User: A glutamate flanked by hydrophobic side chains marks the helical site on this target, a cyclic-phosphate processing Receiver domain-containing protein from Bacillaceae.

Target: MKLFVDDTRPVPYGFLLANSADEAISLCEQHHFDLISLDFNLGFRKKTGLDFIKEFINRGLYVAHINIHSDDQIDVRYIIEEINLAIIEGKLNKEMMITRISY

Starting nanobody: QLQLVESGGGLVQAGGSLRLSCTASGSTNAMGWFRQGPGKEREFVAVIFFASGRTYYVDSVKGRFTISRDNAKNTLYLQMNSLKSEDTAVYYCAASQEDVLQPFNYWGKGTRVTVSS

Backbone model:
């Protein structure tokens, strides 16, 4: 299964959609996903893709592949830093795939 | 491809200090130090993340080691103070590059640090 976390973009073929960080976390607790594709900006004054990834890690959730489809390079780097720190701390697998594919 | 070149390793007495350097041939989004002691697996030592400026250390070196970067020179430093015999290792510089998102996917050849008692 593939998860697309975005508040505005159309869901790509073969993906489930989460419109918020909290919905995305809830789906990850209910389903096993092989790929999660994140946007950073999930709406005005709402939790971001960075908030999602922090909570995902904190709950001990697992995925083999994270994609980041956000357009903002600065926001992407913050998400990458959290993932890299989690790998250093042993909270995520060092063999996890990270990509920047646009759907 | 990104190249990383370490320097500054050597022989030092316990309680002494060394400063390691690592020069990167291109842009990076994080750089860090790992080490491999005799008969041990490679272990994390320190990292600096360039977007946030955040640093992290393994507990065994906190208060003794300081990671820093000179952005103008594309150079990473590890200041190692109050060295102990258990700090004896080959020290590796590692980096994550902006267009290759895997954590620490570039590695130097290492520089040897020997701490004698």
């Amino acid at each position: 299964m593939k998860l697309f976390v975005d508040d505005t973009r159309p869901v790509p073929y073969g993906f489930l959609l989460a419109n918020s960080a909290d919905e995305a976390i809830s789906l990850c607790e209910q389903h096993h996903f092989d790929l999660i594709s994140l946007d950073f900006n999930l709406g005005f004054r709402k939790k971001t893709g960075l908030d999602f990834i922090k909570e995902f890690i904190n709950r001990g959730l697992y995925v083999a592949h994270i994609n980041i489809h956000s357009d903002d390079q600065i926001d992407v780097r913050y998400i990458i830093e959290e993932i890299n720190l989690a790998i250093i701390e042993g909270k995520l697998n060092k063999e996890m795939m990270i990509t920047r594919i646009s759907y | 491809q990104l190249q990383l070149v370490e320097s500054g390793g050597g022989l030092v007495q316990a309680g002494g200090s060394l400063r390691l350097s690592c020069t990167a041939s291109g842009s990076t989004n994080a750089m860090g130090w790992f080490r491999q002691g005799p008969g041990k697996e490679r272990e994390f030592v320190a990292v600096i993340f360039f977007a946030s400026g955040r640093t992290y250390y393994v507990d065994s070196v906190k208060g003794r080691f300081t990671i820093s970067r000179d952005n103008a020179k594309n150079t990473l430093y590890l200041q190692m103070n109050s060295l102990k015999s258990e700090d004896t290792a080959v020290y590796y510089c590692a980096a994550s590059q902006e267009d290759v998102l895997q954590p620490f996917n570039y590695w130097g050849k290492g520089t040897r640090v020997t701490v004698s008692s």

How should I read the candidates?

Advisor: All structures and outcomes are computed rather than measured, so they may be mistaken. Each candidate is made from, and compared with, the best design so far. Numbering is sequential along each chain.

User: In the model, does N29M+F49Y tighten or loosen the complex?

Advisor: It loosens the modelled complex and is dropped. Binder Phe49 in CDR2 rests against target Glu81, Asn84 and Leu85, while Asn29 in CDR1 has no stable partner. The candidate cannot be placed reliably, so contacts don't explain the loss.

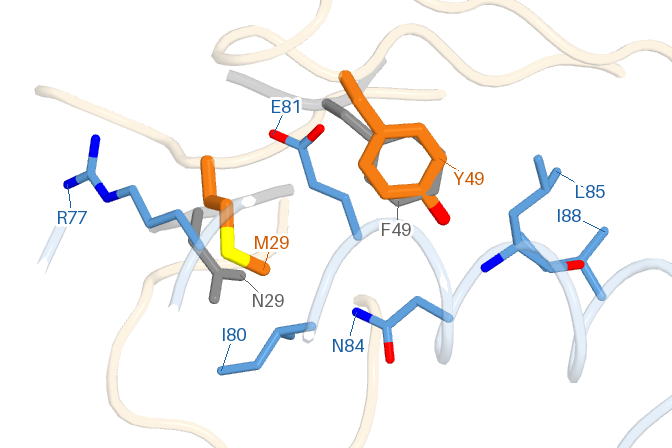
N29M+F49Y near target Arg77, Glu81, Asn84 and Leu85, with old side chains gray, new ones orange and target residues blue. Only one of the repeated predictions is pictured each time, with dashes for its possible hydrogen bonds; some don't hold up in repeat predictions, and the text doesn't count them.

User: Would V100D be a step backward?

Advisor: No, a predicted step forward, and it is kept. In CDR3, Val100 has no lasting contact, whereas Asp100 forms a backbone hydrogen bond with target Arg77. An acid may suit that positive neighbour, although binder Glu98 loses its salt bridge to it.

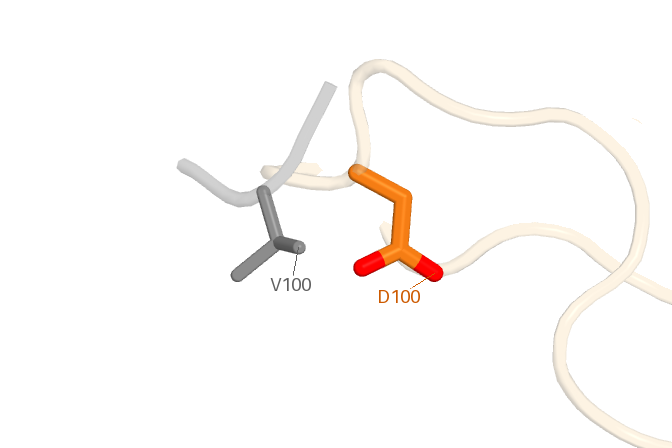
V100D, with no target residue close enough to be drawn.

User: Does Q102Y damage the interface?

Advisor: No, binding is predicted to benefit, and it carries forward. Binder Gln102 touches target Ile98 and hydrogen-bonds to the Met96 backbone. Tyrosine keeps both contacts and also bonds to the Ile98 backbone, plausibly securing CDR3 against the target's strand.

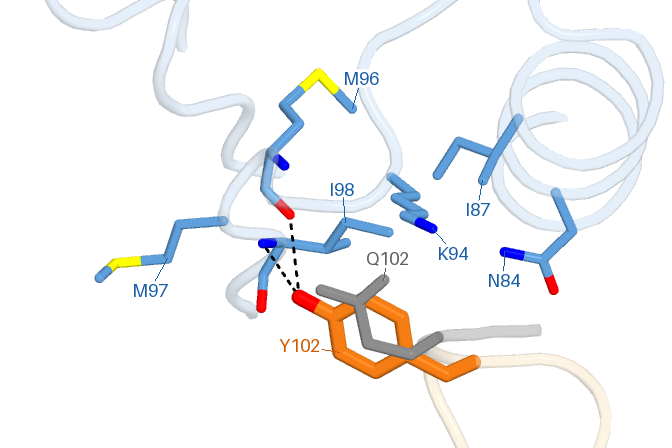
Q102Y beside target Met96, Met97 and Ile98.

User: Is the N29D candidate a stronger or weaker binder?

Advisor: A weaker one in the prediction, so Asn29 stays. Both side chains touch target Arg77, and aspartate adds a salt bridge. Elsewhere, binder Arg54 approaches the like-charged target Lys54, and binder Tyr56 leaves target Ile88, which may outweigh that gain.

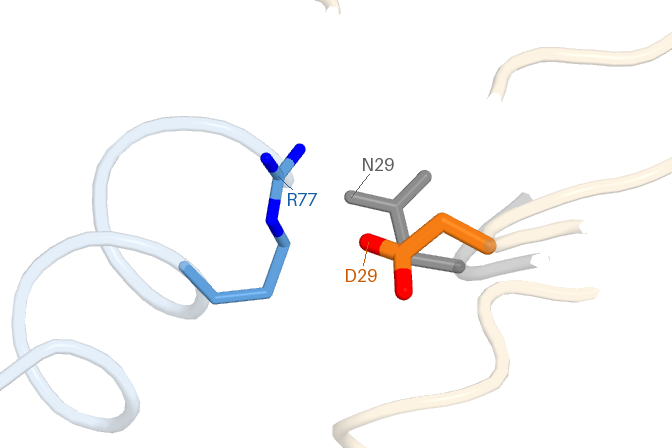
N29D beside target Arg77.

User: Would you expect R54Y+L101Q to destabilise the complex?

Advisor: Yes, a large destabilisation is predicted, and both are dropped. Binder position 54 trades a salt bridge with target Glu82 for contact with Leu85. Binder Leu101 nestles among target Ile80, Ile98, Thr99 and Arg100, but glutamine retains only Ile98, and neighbouring CDR3 hydrogen bonds disappear. A polar amide probably suits this patch poorly.

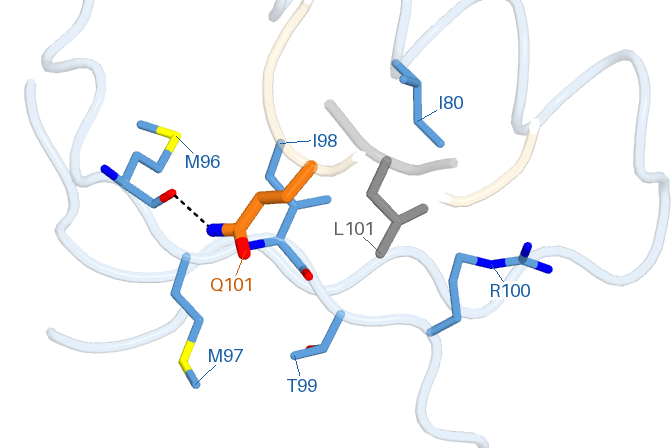
L101Q among target Ile80, Ile98, Thr99 and Arg100.

User: After A51H+L101Q, how well does the nanobody bind?

Advisor: Far less well, by prediction, so neither is kept. Binder Ala51 touches target Arg77 and Tyr78, with backbone hydrogen bonds to Tyr78 and Glu81; histidine contacts and bonds to Arg77 alone. Binder Gln101 only grazes the target. Losing leucine is again a suspect, though it isn't isolated.

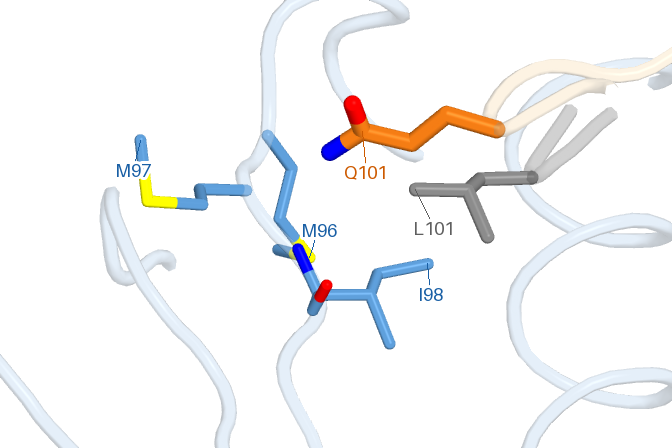
L101Q near target Met96, Met97 and Ile98, with the old binder laid onto the new pose.

User: Does Y56A+P103R tighten or loosen the complex?

Advisor: It greatly loosens the modelled complex and is set aside. Binder Tyr56, just past CDR2, covers target Leu85, Ile88 and Glu89, while alanine reaches only Leu85. Binder Pro103 leans on target Asn84; arginine instead bonds to the backbones of Lys94 and Met96. Lost packing or a less rigid CDR3 could be responsible.

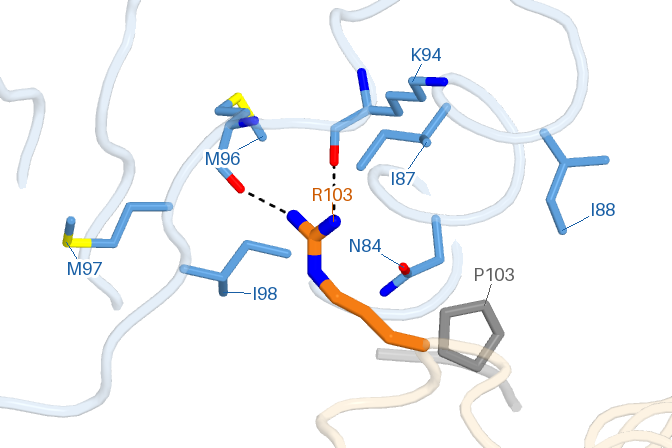
P103R near target Asn84, Lys94 and Met96.

User: Would L101Y+Y102S be a step backward?

Advisor: Yes, predicted binding worsens, so both are dropped. Binder Tyr101 preserves most of leucine's contacts, but Ser102 loses the hydrogen bonds to the target's Met96 and Ile98 backbones, along with the packing on Ile98. Serine is probably too short to reach.

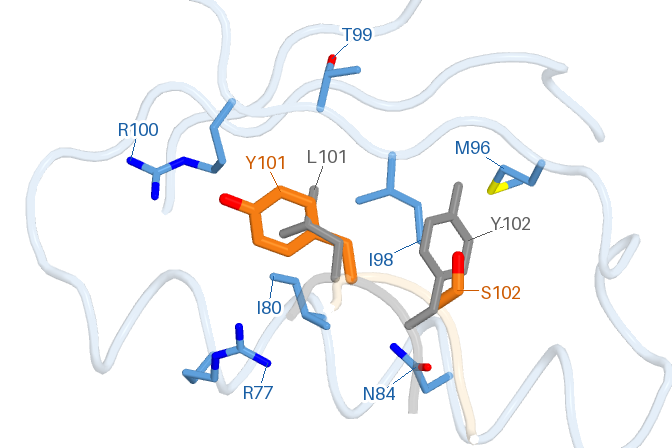
L101Y+Y102S near target Ile80, Asn84, Met96 and Ile98.

User: Can you tell me whether F49H damages the interface?

Advisor: Yes, binding is expected to suffer greatly, so Phe49 stays. The model finds no dependable arrangement, leaving no contacts to compare. A smaller, more polar ring may be a poor replacement against target Glu81, Asn84 and Leu85.

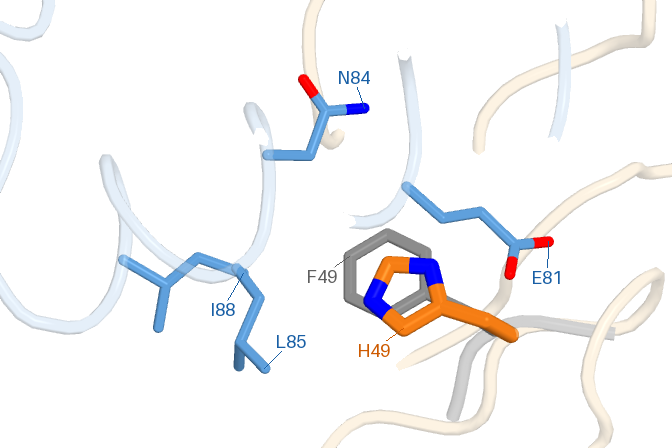
F49H near target Glu81, Asn84, Leu85 and Ile88.

User: Which describes F50R+A51V, stronger or weaker?

Advisor: Stronger, as computed, and it becomes the best design so far. Binder position 50 only brushes target Glu81 before and after. Binder Val51 loses alanine's backbone bond to target Tyr78 but adds packing against Glu81. Valine may fill the space better, though the pair shares the credit.

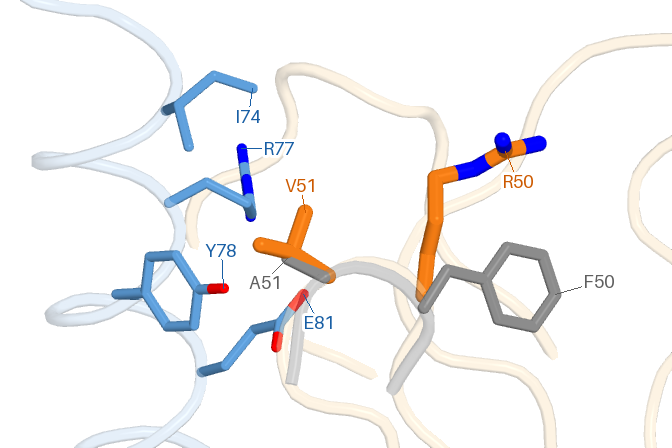
F50R+A51V near target Ile74, Arg77, Tyr78 and Glu81.

User: Would you expect F49S+S52Y to destabilise the complex?

Advisor: Yes, severely in the model, and neither is retained. Binder Ser49 hydrogen-bonds to target Glu81 but gives up phenylalanine's contacts with Asn84 and Leu85. Binder Ser52 touches target Tyr78 and hydrogen-bonds to Glu81, whereas tyrosine hardly meets either, perhaps being too bulky to settle there.

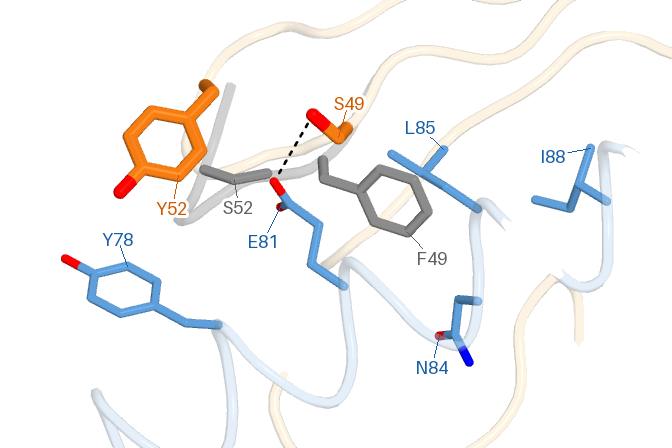
F49S+S52Y near target Tyr78, Glu81, Asn84 and Leu85.

User: After N29D+Y56G, how well does it bind?

Advisor: Better, according to the prediction, and both carry forward. Binder Asp29 adds a salt bridge to target Arg77, despite lying near the negative Glu81. Binder Gly56 gives up nearly all of tyrosine's contact with the helix. N29D alone fares worse in an earlier background, so context seems to matter, and the contacts don't fully explain this gain.

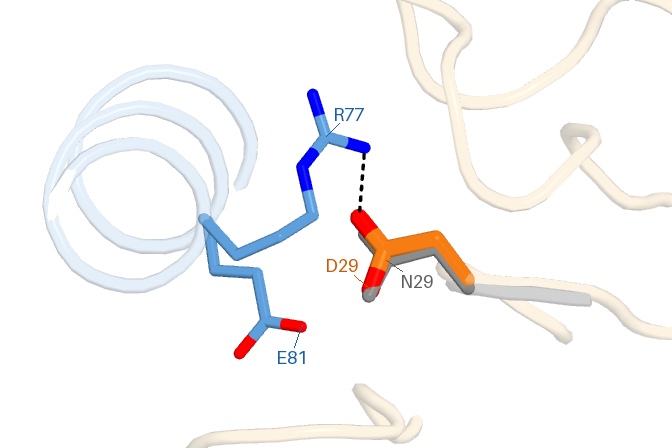
N29D beside target Arg77 and Glu81.

User: Does D29R+V51R tighten or loosen the complex?

Advisor: It loosens the computed complex and is discarded. Binder Arg29 hydrogen-bonds to target Asn84 but forfeits the Arg77 salt bridge. Binder Arg51 loses valine's close fit and its backbone bond to target Glu81. Extra positive charge near target Arg77 is probably unwelcome.

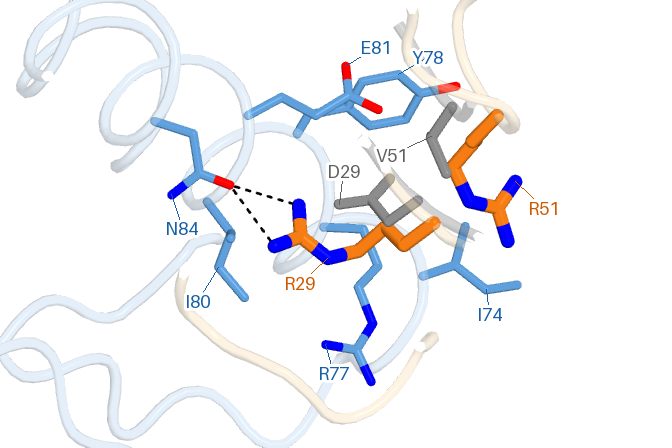
D29R+V51R near target Arg77, Tyr78, Glu81 and Asn84.

User: Would V51I+R54S be a step backward?

Advisor: No, the prediction is more like standing still, and the best design so far stays. Binder Ile51 keeps valine's contacts and reaches target Ile74, while binder Ser54 loses the salt bridge to target Glu82 and most contact with Leu85. These effects may cancel.

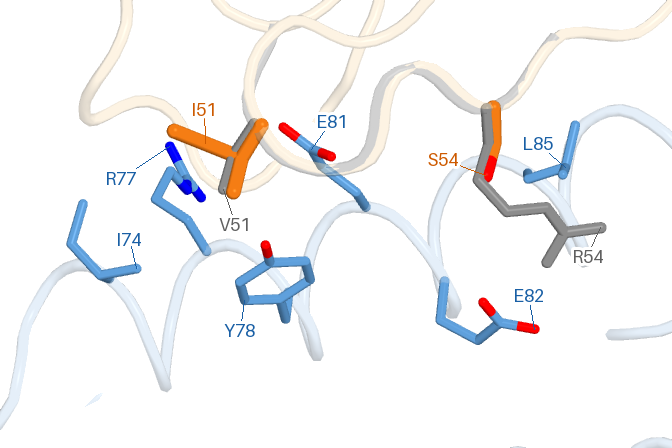
V51I+R54S near target Ile74, Glu81, Glu82 and Leu85.

User: Does F49V+L101M damage the interface?

Advisor: Yes, predicted binding suffers, and the pair is dropped. Binder Met101 reproduces leucine's contacts, while binder Val49 still touches target Glu81 and Leu85 but misses Asn84. That suggests the missing ring matters, without clearing methionine.

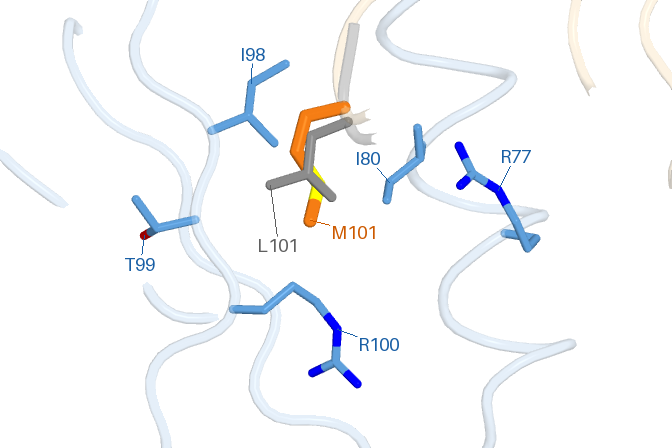
L101M near target Ile80, Ile98 and Arg100.

User: Is F49K a stronger or weaker binder?

Advisor: A far weaker one in the model, so Phe49 remains. No trustworthy bound structure emerges to explain it. Presumably a flexible, charged chain cannot replace an aromatic ring beside target Leu85.

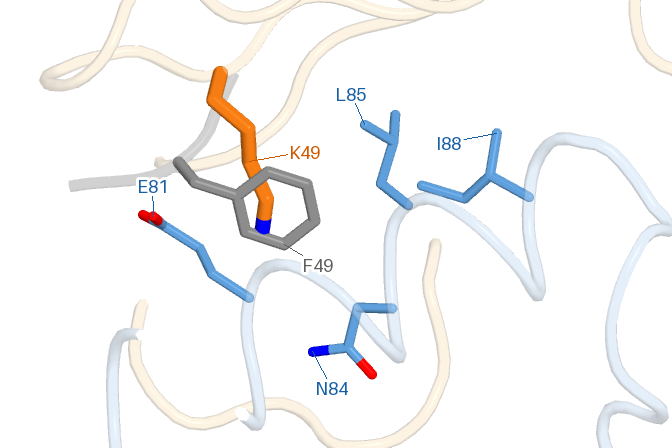
F49K near target Glu81, Asn84, Leu85 and Ile88.

User: Would you expect F104L to destabilise the complex?

Advisor: No, predicted stability is about the same, and the substitution isn't adopted. Either side chain at this CDR3 position lies against target Ile88, suggesting that hydrophobic contact suffices without a ring.

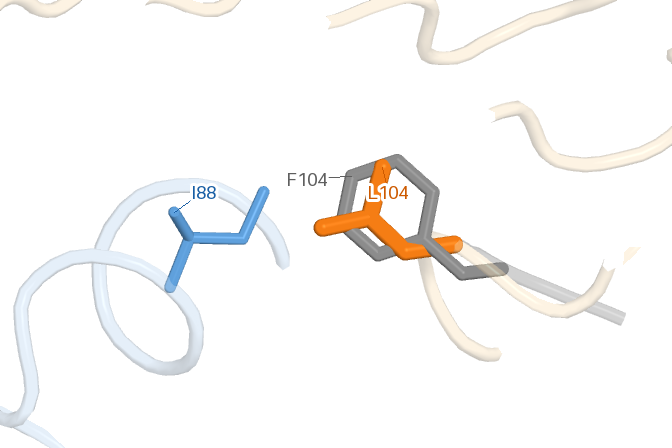
F104L beside target Ile88.

User: Which design is best overall?

Advisor: The one carrying N29D+F50R+A51V+Y56G+V100D+Q102Y. It is predicted to bind far better than the start, with a confidently modelled interface.

Final sequence: QLQLVESGGGLVQAGGSLRLSCTASGSTDAMGWFRQGPGKEREFVAVIFRVSGRTGYVDSVKGRFTISRDNAKNTLYLQMNSLKSEDTAVYYCAASQEDDLYPFNYWGKGTRVTVSS

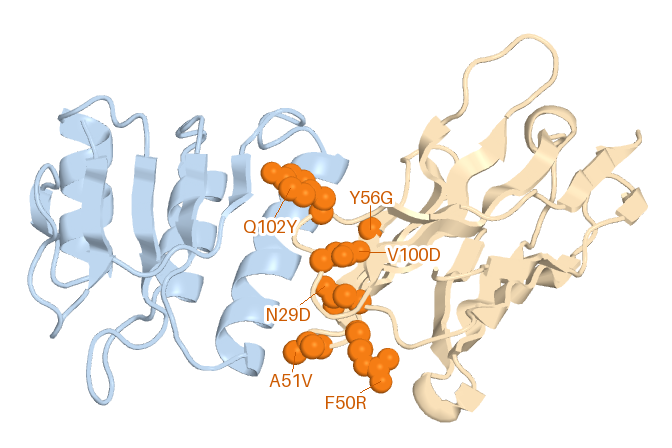
The final complex, with the target pale blue, the binder pale orange and side chains that differ from the start as orange spheres.

User: What does this target want from a binder?

Advisor: The predictions favor a grip on both its helix and its strand. On the helix, they favor binder Phe49 against target Glu81, Asn84 and Leu85, a branched hydrophobic residue at 51, and a small hydrogen-bonding serine at 52. Binder Phe44, Val47 and phenylalanine or leucine at 104 cover target Ile88.

At the strand, they favor binder Leu101 against target Ile98 and nearby Ile80, with binder Tyr102 bonding to the target backbone. Near target Arg77, aspartate is favored at binder position 100, but at 29 only in some contexts.

They disfavor replacing binder Phe49, most clearly with histidine or lysine. On the less direct evidence of paired substitutions, they also argue against glutamine at 101, serine at 102, tyrosine at 52, and arginine at 29, 51 or 103.